Designing a nanobody against a Panacea domain-containing protein

The target is a Panacea domain-containing protein from Rhodopseudomonas, possibly a single domain of it: MTTFSTAPYDAREIANYLLDYADRKRLDLTQISLLKLIYFCHGWYLVYKERPLIKNEFEAWENGPVVRVVRDAFKHHGKFKIDTRASKFDLLTGEVLAVRPNLLPDDGKFVEEIFDLYQGFGPWDLRDLTHDEGSPWAKLWNSEEVIARFGMRIRDEEIRAHFSLKGIRNSV

The starting nanobody, numbered sequentially rather than by an antibody scheme, is: QVQLQESGGGLVQAGGSLRLSCAASGSDISDYLVGWYRQAPGKQREFVAISSESNYLIAGSVKGRFTISRDNAKNTVYLQMNSLEPEDTAVYYCNVSSFGLNYWGQGTQVTVSA

Here is the predicted structure of the unmutated complex.
Amino acid sequence: MTTFSTAPYDAREIANYLLDYADRKRLDLTQISLLKLIYFCHGWYLVYKERPLIKNEFEAWENGPVVRVVRDAFKHHGKFKIDTRASKFDLLTGEVLAVRPNLLPDDGKFVEEIFDLYQGFGPWDLRDLTHDEGSPWAKLWNSEEVIARFGMRIRDEEIRAHFSLKGIRNSV
Amino acid sequence: QVQLQESGGGLVQAGGSLRLSCAASGSDISDYLVGWYRQAPGKQREFVAISSESNYLIAGSVKGRFTISRDNAKNTVYLQMNSLEPEDTAVYYCNVSSFGLNYWGQGTQVTVSA
Repeated sequence: MTTFSTAPYDAREIANYLLDYADRKRLDLTQISLLKLIYFCHGWYLVYKERPLIKNEFEAWENGPVVRVVRDAFKHHGKFKIDTRASKFDLLTGEVLAVRPNLLPDDGKFVEEIFDLYQGFGPWDLRDLTHDEGSPWAKLWNSEEVIARFGMRIRDEEIRAHFSLKGIRNSV
Repeated sequence: QVQLQESGGGLVQAGGSLRLSCAASGSDISDYLVGWYRQAPGKQREFVAISSESNYLIAGSVKGRFTISRDNAKNTVYLQMNSLEPEDTAVYYCNVSSFGLNYWGQGTQVTVSA
């Protein structure tokens, strides 16, 4: 019998799931693509399930929303494809533990559907989607009221609102 | 700059069908996410459907009744609405997202009578 993880997941579990899925589709992921795909999975999950997909917070960085534990896990690849998997250090045991994805089947299918929606976009196109006018990232990054914008936390309620309602701006 | 023109709305009886069109000009939509949102009187706008060249999502409230498709030759995205219900009455907006930009059409009214 398999014991499934349940939402909200550690973002590294979602990261490893996406990497495994990309491998099955013979697609390479860079860390920019991976980070943005996690953000899109989380945003659509908030809309569909009205609860978070991941337990970690997103931060506003220059190239869009970032989950720090995933960024840290893969930063050594630079801009090249990822060929490793995230692990975590258990402070109580002192062990490095493999993060093996074991998502509920419906959540796994959901993550795969989001991947498939975005799979035709390159890493910089995915970044640019997070920069859309009125997006949670854009509101923080472009705010005149924000003094220190790098690393500012992006709230789940802002993310859900954007994906479900999209802020209304005049067409140009 | 991308401009969007929705069409195909109107008055229809419950159980009927309509096909909405979103014609884009100023850029090729093949590289964009294109979506449909709707806003009923006195309610917040809500997600209906979104597509890329490789997949699509449909909101749970209309799954099985609505489908989204593209015609790249006409630079147009369609929303096929079947088995319409009075609760589907709303202004339907087309949205195009990419390149840090978010474009909206002016909307087309759909009214479903009992």

All structures here are computer models, and every effect on binding is predicted from them rather than measured.

With the starting nanobody as the reference, what does I50N/S51R in CDR2 do?

Result: The pair is predicted to be very damaging. In the reference, the binder's Ile50 rests against the target's Trp44, while Ser51 only grazes the target's Leu117. The variant has no reliable modelled pose, so its contacts are unknown. A polar asparagine may suit the tryptophan poorly, or the long arginine may not fit. Neither replacement is kept.

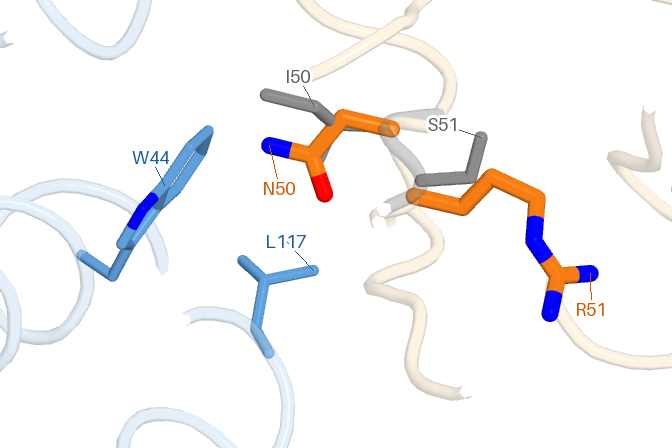
I50N/S51R is laid onto the reference pose near Trp44 and Leu117, with old side chains in gray, new ones in orange and target residues in blue. Throughout, dashed lines are the polar contacts of just the one model drawn; the text counts only contacts that most of the models share.

How does the nanobody fare with D31L/L57W, one replacement in CDR1 and one in CDR2?

Result: By the model, it is far less likely to bind. The binder's Asp31 hardly reaches the target's Phe121, but Leu57 sits against a hydrophobic patch made of the target's Trp44, Ile114 and Leu117. Tryptophan could be too bulky there, although with two changes and no dependable pose the cause stays open. The reference stands.

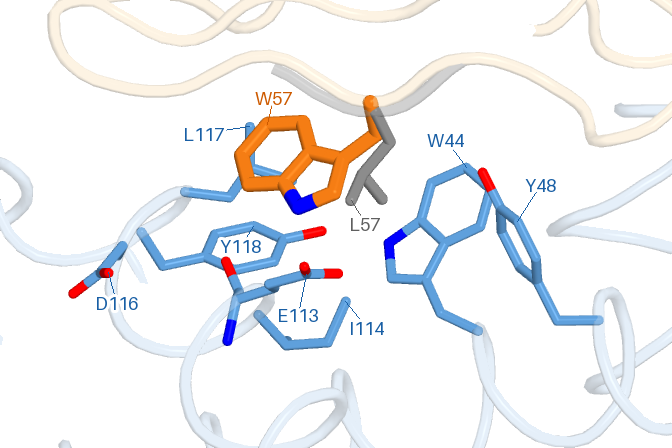
L57W is overlaid on the reference pose beside the target's Trp44, Ile114 and Leu117.

What about S52T/F99Y, two conservative replacements in CDR2 and CDR3?

Result: This variant is a much poorer predicted binder and is dropped. The binder's Ser52 lies against the target's Leu117 and hydrogen-bonds to its backbone, while Phe99 brushes the target's Asp125 and Asp128. Threonine's extra methyl might crowd the first site, or tyrosine's hydroxyl might disturb the second. The model finds no convincing placement that could tell us which.

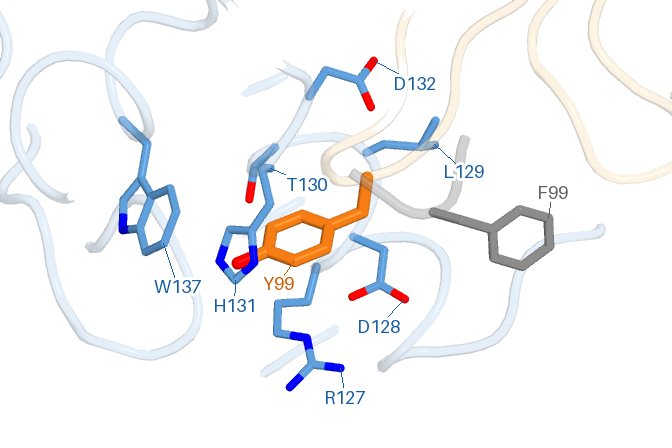
F99Y is laid onto the reference pose near the target's Arg127, Asp128 and Leu129.

What happens with the single CDR3 replacement N102F?

Result: It is predicted to destabilize the complex severely, and is discarded. The binder's Asn102 has only faint contact with the target's Asp132, Glu133, Lys166 and Gly167, yet phenylalanine leaves the pose uncertain. A large nonpolar ring is probably a poor match for such charged surroundings.

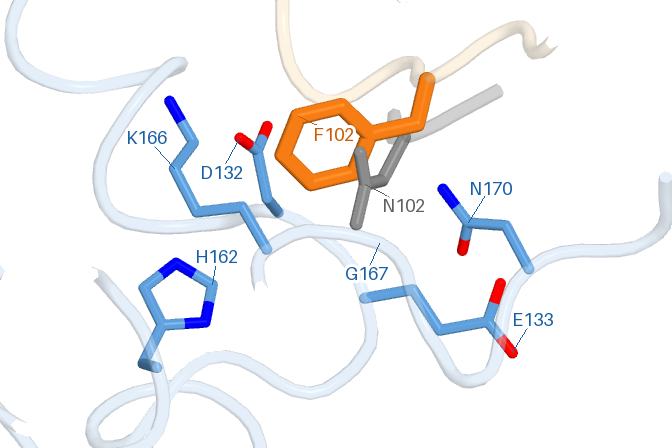
N102F is shown with the target's Asp132, Glu133, Lys166 and Gly167.

The next trial combines CDR1 and CDR3 replacements in L33Y/S97P. What is the effect?

Result: Binding becomes far less likely by the model, so the reference stays. The binder's Leu33 nestles among the target's Leu117, Tyr118, Phe121 and Leu129, and Ser97 hydrogen-bonds to the target's Lys166. Tyrosine adds bulk, while proline removes a hydroxyl and constrains the backbone. Either could explain why no trustworthy pose emerges.

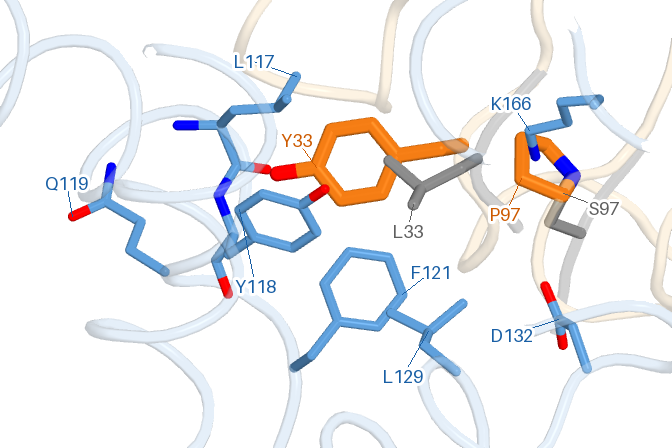
L33Y/S97P is overlaid on the reference pose with the target's Leu117, Tyr118, Phe121, Leu129 and Lys166.

How does the model respond to S54R/N102K, which adds positive charge to CDR2 and CDR3?

Result: The combination is predicted to be highly damaging and is set aside. The binder's Ser54 hydrogen-bonds to the backbone of the target's Asp116 and Leu117 and leans on Gln119, a close approach that arginine may be unable to copy. Lys102 might pair with nearby target acids or be repelled by the target's Lys166. Without a settled pose, these remain guesses.

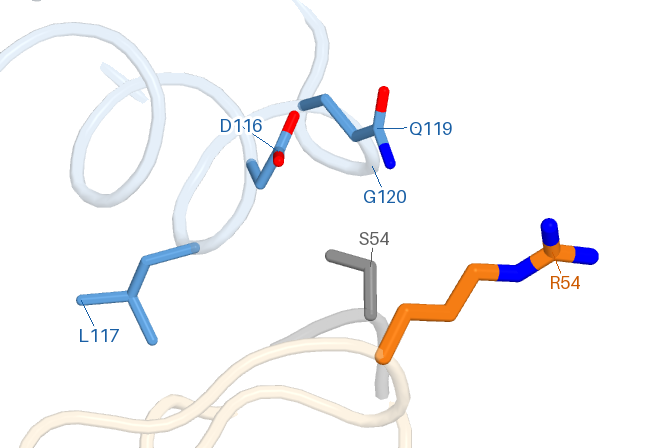
S54R is laid onto the reference pose beside the target's Asp116, Leu117 and Gln119.

What follows from S97I/Y103L, which puts two aliphatic side chains in CDR3?

Result: The nanobody becomes a far poorer predicted binder, and both replacements are dropped. Isoleucine cannot reproduce Ser97's hydrogen bond to the target's Lys166. The binder's Tyr103 has no consistent target contact, though it could support its own loop. The variant cannot be placed with confidence, and the two effects cannot be separated.

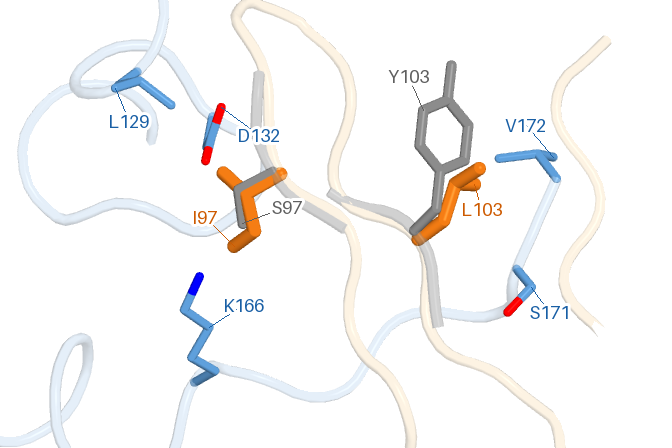
S97I/Y103L is overlaid on the reference pose near the target's Leu129, Asp132 and Lys166.

What does S52H do on its own in CDR2?

Result: The model predicts a strongly destabilized complex, so Ser52 stays. Its hydroxyl bonds to the backbone of the target's Leu117, and with histidine no reliable pose remains. Together with the earlier variant carrying threonine, this suggests little room for anything larger than serine.

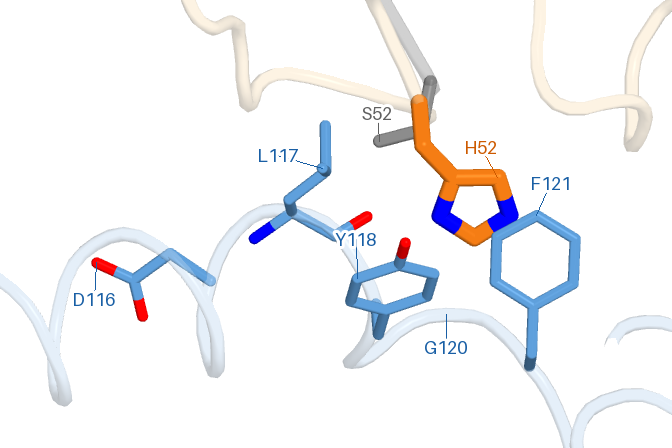
S52H is laid onto the reference pose near the target's Asp116, Leu117 and Tyr118.

How does N55G/S97E, spanning CDR2 and CDR3, compare with the reference?

Result: It is a better predicted binder and becomes the reference. The binder's Asn55 had a hydrogen bond to the backbone of the target's Glu113 and pressed on Asp116 and Leu117, whereas glycine only skims those last two. Glu97 gives up serine's hydrogen bond to the target's Lys166 and lies against Leu129, close to the like-charged Asp132. The binder's Ile50 gains contact with Leu117, while Phe47 and Gly100 lose backbone hydrogen bonds to the target's Ser164 and Asp128.

These contacts do not readily explain the gain. Glycine may ease the CDR2 turn, or glutamate's longer reach may help, but neither is tested alone.

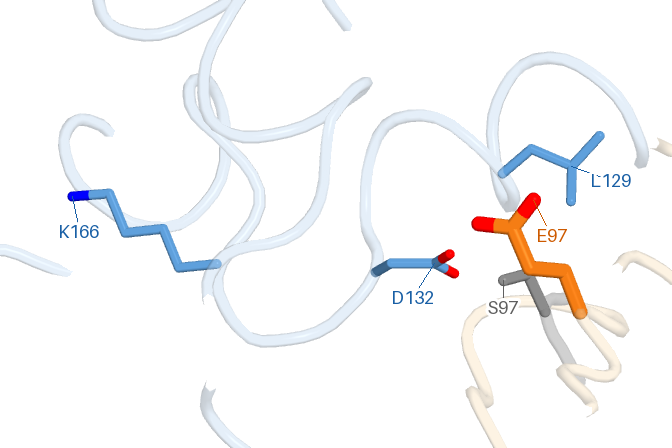
S97E is shown with the target's Leu129, Asp132 and Lys166.

Building on that design, what does L57F in CDR2 do?

Result: This replacement is predicted to be advantageous and is carried forward. Leucine touched the target's Trp44, Glu113, Ile114 and Leu117. Phenylalanine keeps Trp44 and Ile114 and exchanges the others for Tyr48 and Phe110. One flat ring seems to suit this aromatic patch better than leucine does, while the earlier variant with tryptophan hints at a size limit.

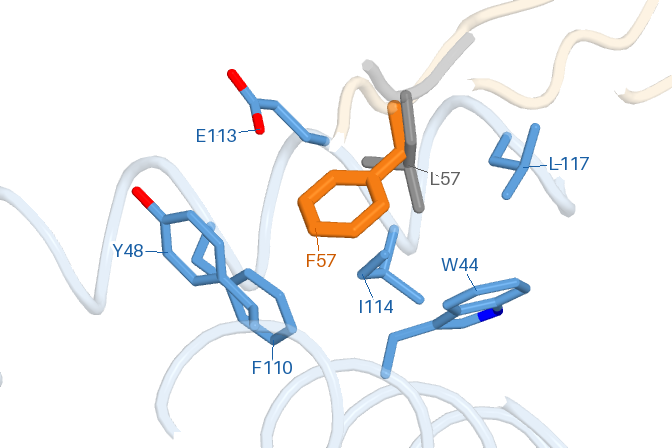
L57F is shown among the target's Trp44, Tyr48, Phe110 and Ile114.

What is the effect of Y56T/L101K, in CDR2 and CDR3?

Result: The pair is predicted to be tolerated, with no clear gain, so the reference is unchanged. Old and new side chains alike stay at the margin, with binder position 56 grazing the target's Glu113 and Leu117, and 101 grazing Asp132. The binder's Asn102 takes over from Gly100's backbone in hydrogen-bonding to Asp132, which may be a roughly even trade.

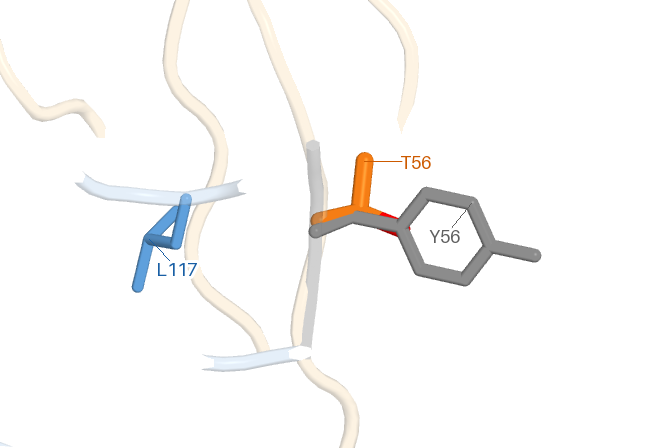
Y56T is shown next to the target's Leu117.

What happens when L33Y in CDR1 is tried alone?

Result: The variant is much less likely to bind, by the model, and is not kept. Leucine's contacts with the target's Leu117, Tyr118, Phe121 and Leu129 give way to an uncertain pose. This hydrophobic cluster probably cannot accommodate tyrosine's ring and hydroxyl, which may also account for the L33Y/S97P outcome.

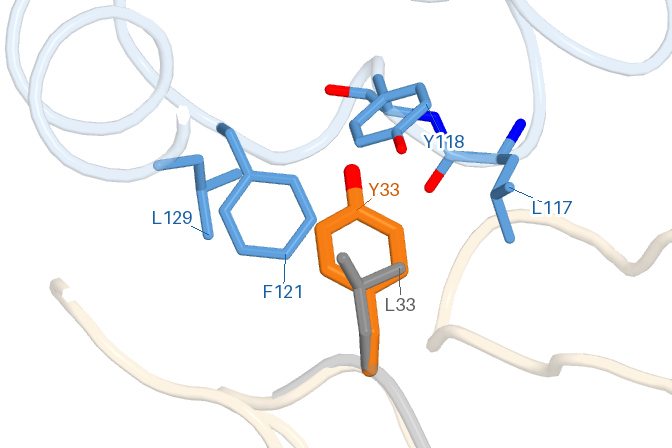
L33Y is overlaid on the reference pose among the target's Leu117, Tyr118, Phe121 and Leu129.

Position 55 in CDR2 now holds glycine. How does G55T fare?

Result: It is predicted to destabilize the complex greatly, so glycine remains. Threonine makes fuller contact with the target's Asp116 and Leu117, and the binder's Asn102 gains a hydrogen bond to Asp132. However, the binder's Leu33 loses the target's Leu129, Ser54 loses Gln119, and Lys63 loses a salt bridge to Glu113. A branched side chain may strain a turn that glycine and asparagine adopt more easily, shifting contacts elsewhere.

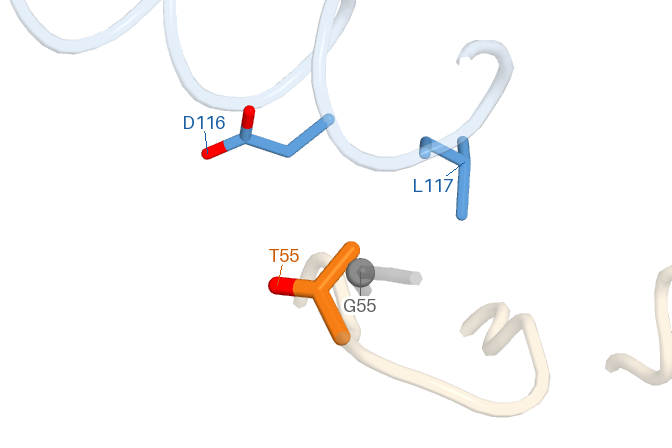
G55T is shown beside the target's Asp116 and Leu117.

What does the model make of G100R/L101K, two neighboring positive charges in CDR3?

Result: The pair is predicted to stabilize the complex, and this design becomes the reference. Gly100 offered a backbone hydrogen bond to the target's Asp132. Arg100 instead lies against the target's Asp128, forms a salt bridge with it and bonds backbone to backbone with Glu133, despite the like charge of nearby Arg127. Lys101 grazes Asp132, as leucine did. The binder's Asn102 gains a hydrogen bond to Asp132, and its Arg45 loses contact with the target's Ile168.

Arginine meeting this acidic stretch is the likelier source of the gain, since L101K was part of a neutral pair earlier, but G100R is not tested alone.

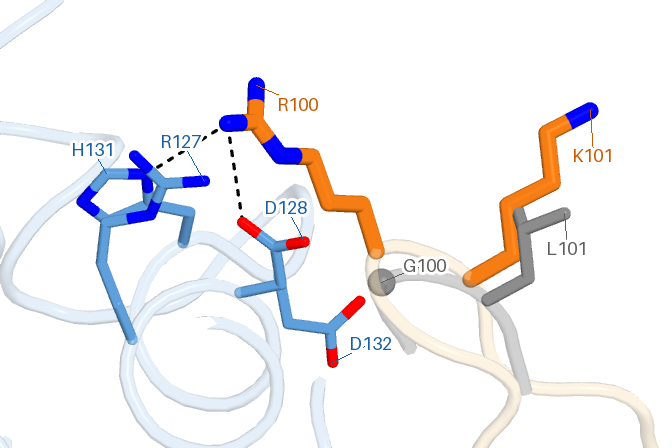
G100R/L101K is shown with the target's Arg127, Asp128 and Asp132.

On this reference, what does Y56T in CDR2 do by itself?

Result: The nanobody is about as likely to bind as before, by the model, and Tyr56 is retained. Tyrosine brushes the target's Glu113 and Leu117, and threonine brushes only Leu117. The ring apparently contributes little.

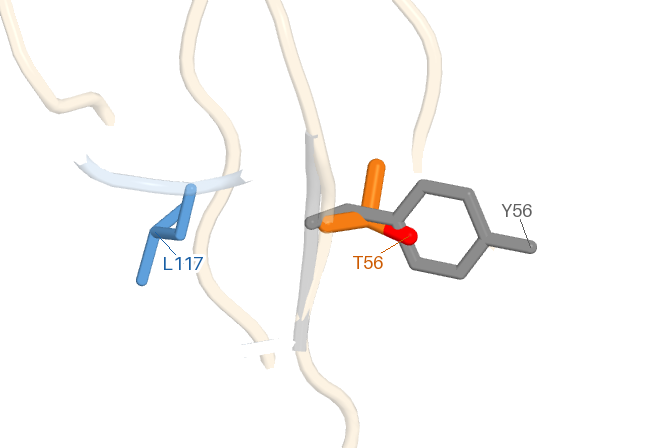
Y56T is shown near the target's Leu117.

And what if the neighboring residue changes too, in Y56T/F57H?

Result: This pair is predicted to be severely damaging and is discarded. The binder's Phe57 sat among the target's Trp44, Tyr48, Phe110 and Ile114, but the variant has no dependable pose. Because Y56T alone was neutral, histidine is the probable cause. Its ring is likely too polar for this patch.

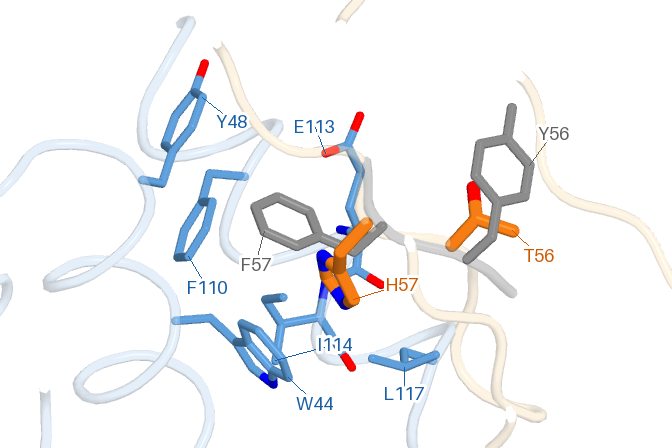
Y56T/F57H is laid onto the reference pose near the target's Trp44, Tyr48, Phe110 and Ile114.

How does F57L/K101S, in CDR2 and CDR3, compare?

Result: It is a poorer predicted binder, so the reference holds. Leu57 gives up the target's Tyr48 and Phe110 and returns to Glu113 and Leu117, while Ser101 makes a backbone hydrogen bond to the target's Asp132. The binder's Phe47 moves from the target's Val47 to Tyr48, and Ile58's backbone also bonds to Tyr48. The decline fits the earlier preference for phenylalanine at 57, though K101S may contribute.

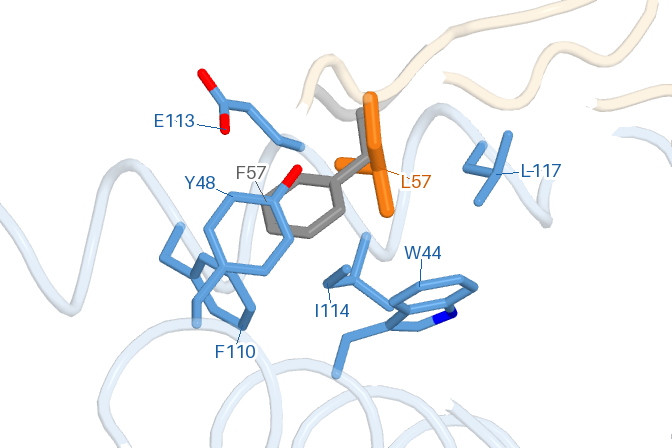
F57L is shown with the target's Trp44, Tyr48, Phe110, Glu113, Ile114 and Leu117.

The best design overall carries N55G/L57F/S97E/G100R/L101K and is a far better predicted binder than the start, with a confidently modelled interface. Its sequence is: QVQLQESGGGLVQAGGSLRLSCAASGSDISDYLVGWYRQAPGKQREFVAISSESGYFIAGSVKGRFTISRDNAKNTVYLQMNSLEPEDTAVYYCNVESFRKNYWGQGTQVTVSA

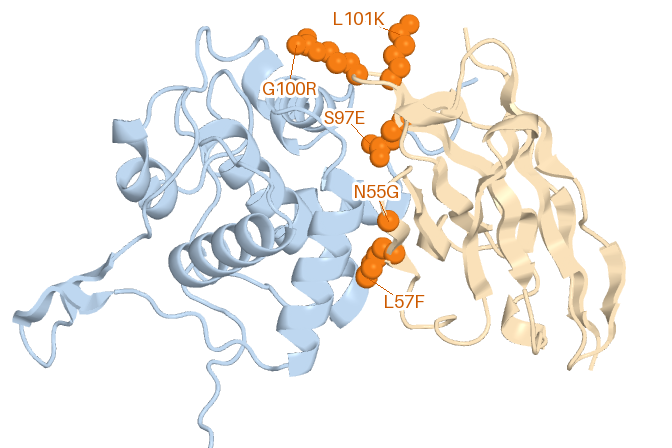
The final complex shows the target in pale blue, the binder in pale orange and the side chains that differ from the start as orange spheres.

What does this target want from a binder? The predictions favor well-fitted nonpolar side chains on its hydrophobic surface: phenylalanine at binder position 57 against the target's Trp44, Tyr48, Phe110 and Ile114, and leucine at 33 against Leu117, Tyr118, Phe121 and Leu129. The binder's Phe47 and Ile50 also cover Trp44. In CDR2 the predictions favor small residues, with Ser52 and Ser54 bonding to the target's backbone at Leu117 and Asp116, and glycine at 55.

Around the charged part of the site, they favor complementary polar groups. In the final model, the binder's Arg100 pairs with the target's Asp128, Glu97 with Lys166 and Lys63 with Glu113, while Asn102 hydrogen-bonds to Asp132. Positions 56 and 101 appear more forgiving.

The clearest replacements to avoid, by these predictions, are tyrosine at 33, histidine at 52 or 57, threonine at 55 and phenylalanine at 102. Tryptophan at 57, arginine at 54, asparagine at 50 and nonpolar residues at 97 are also suspect, though each was tried only alongside another replacement.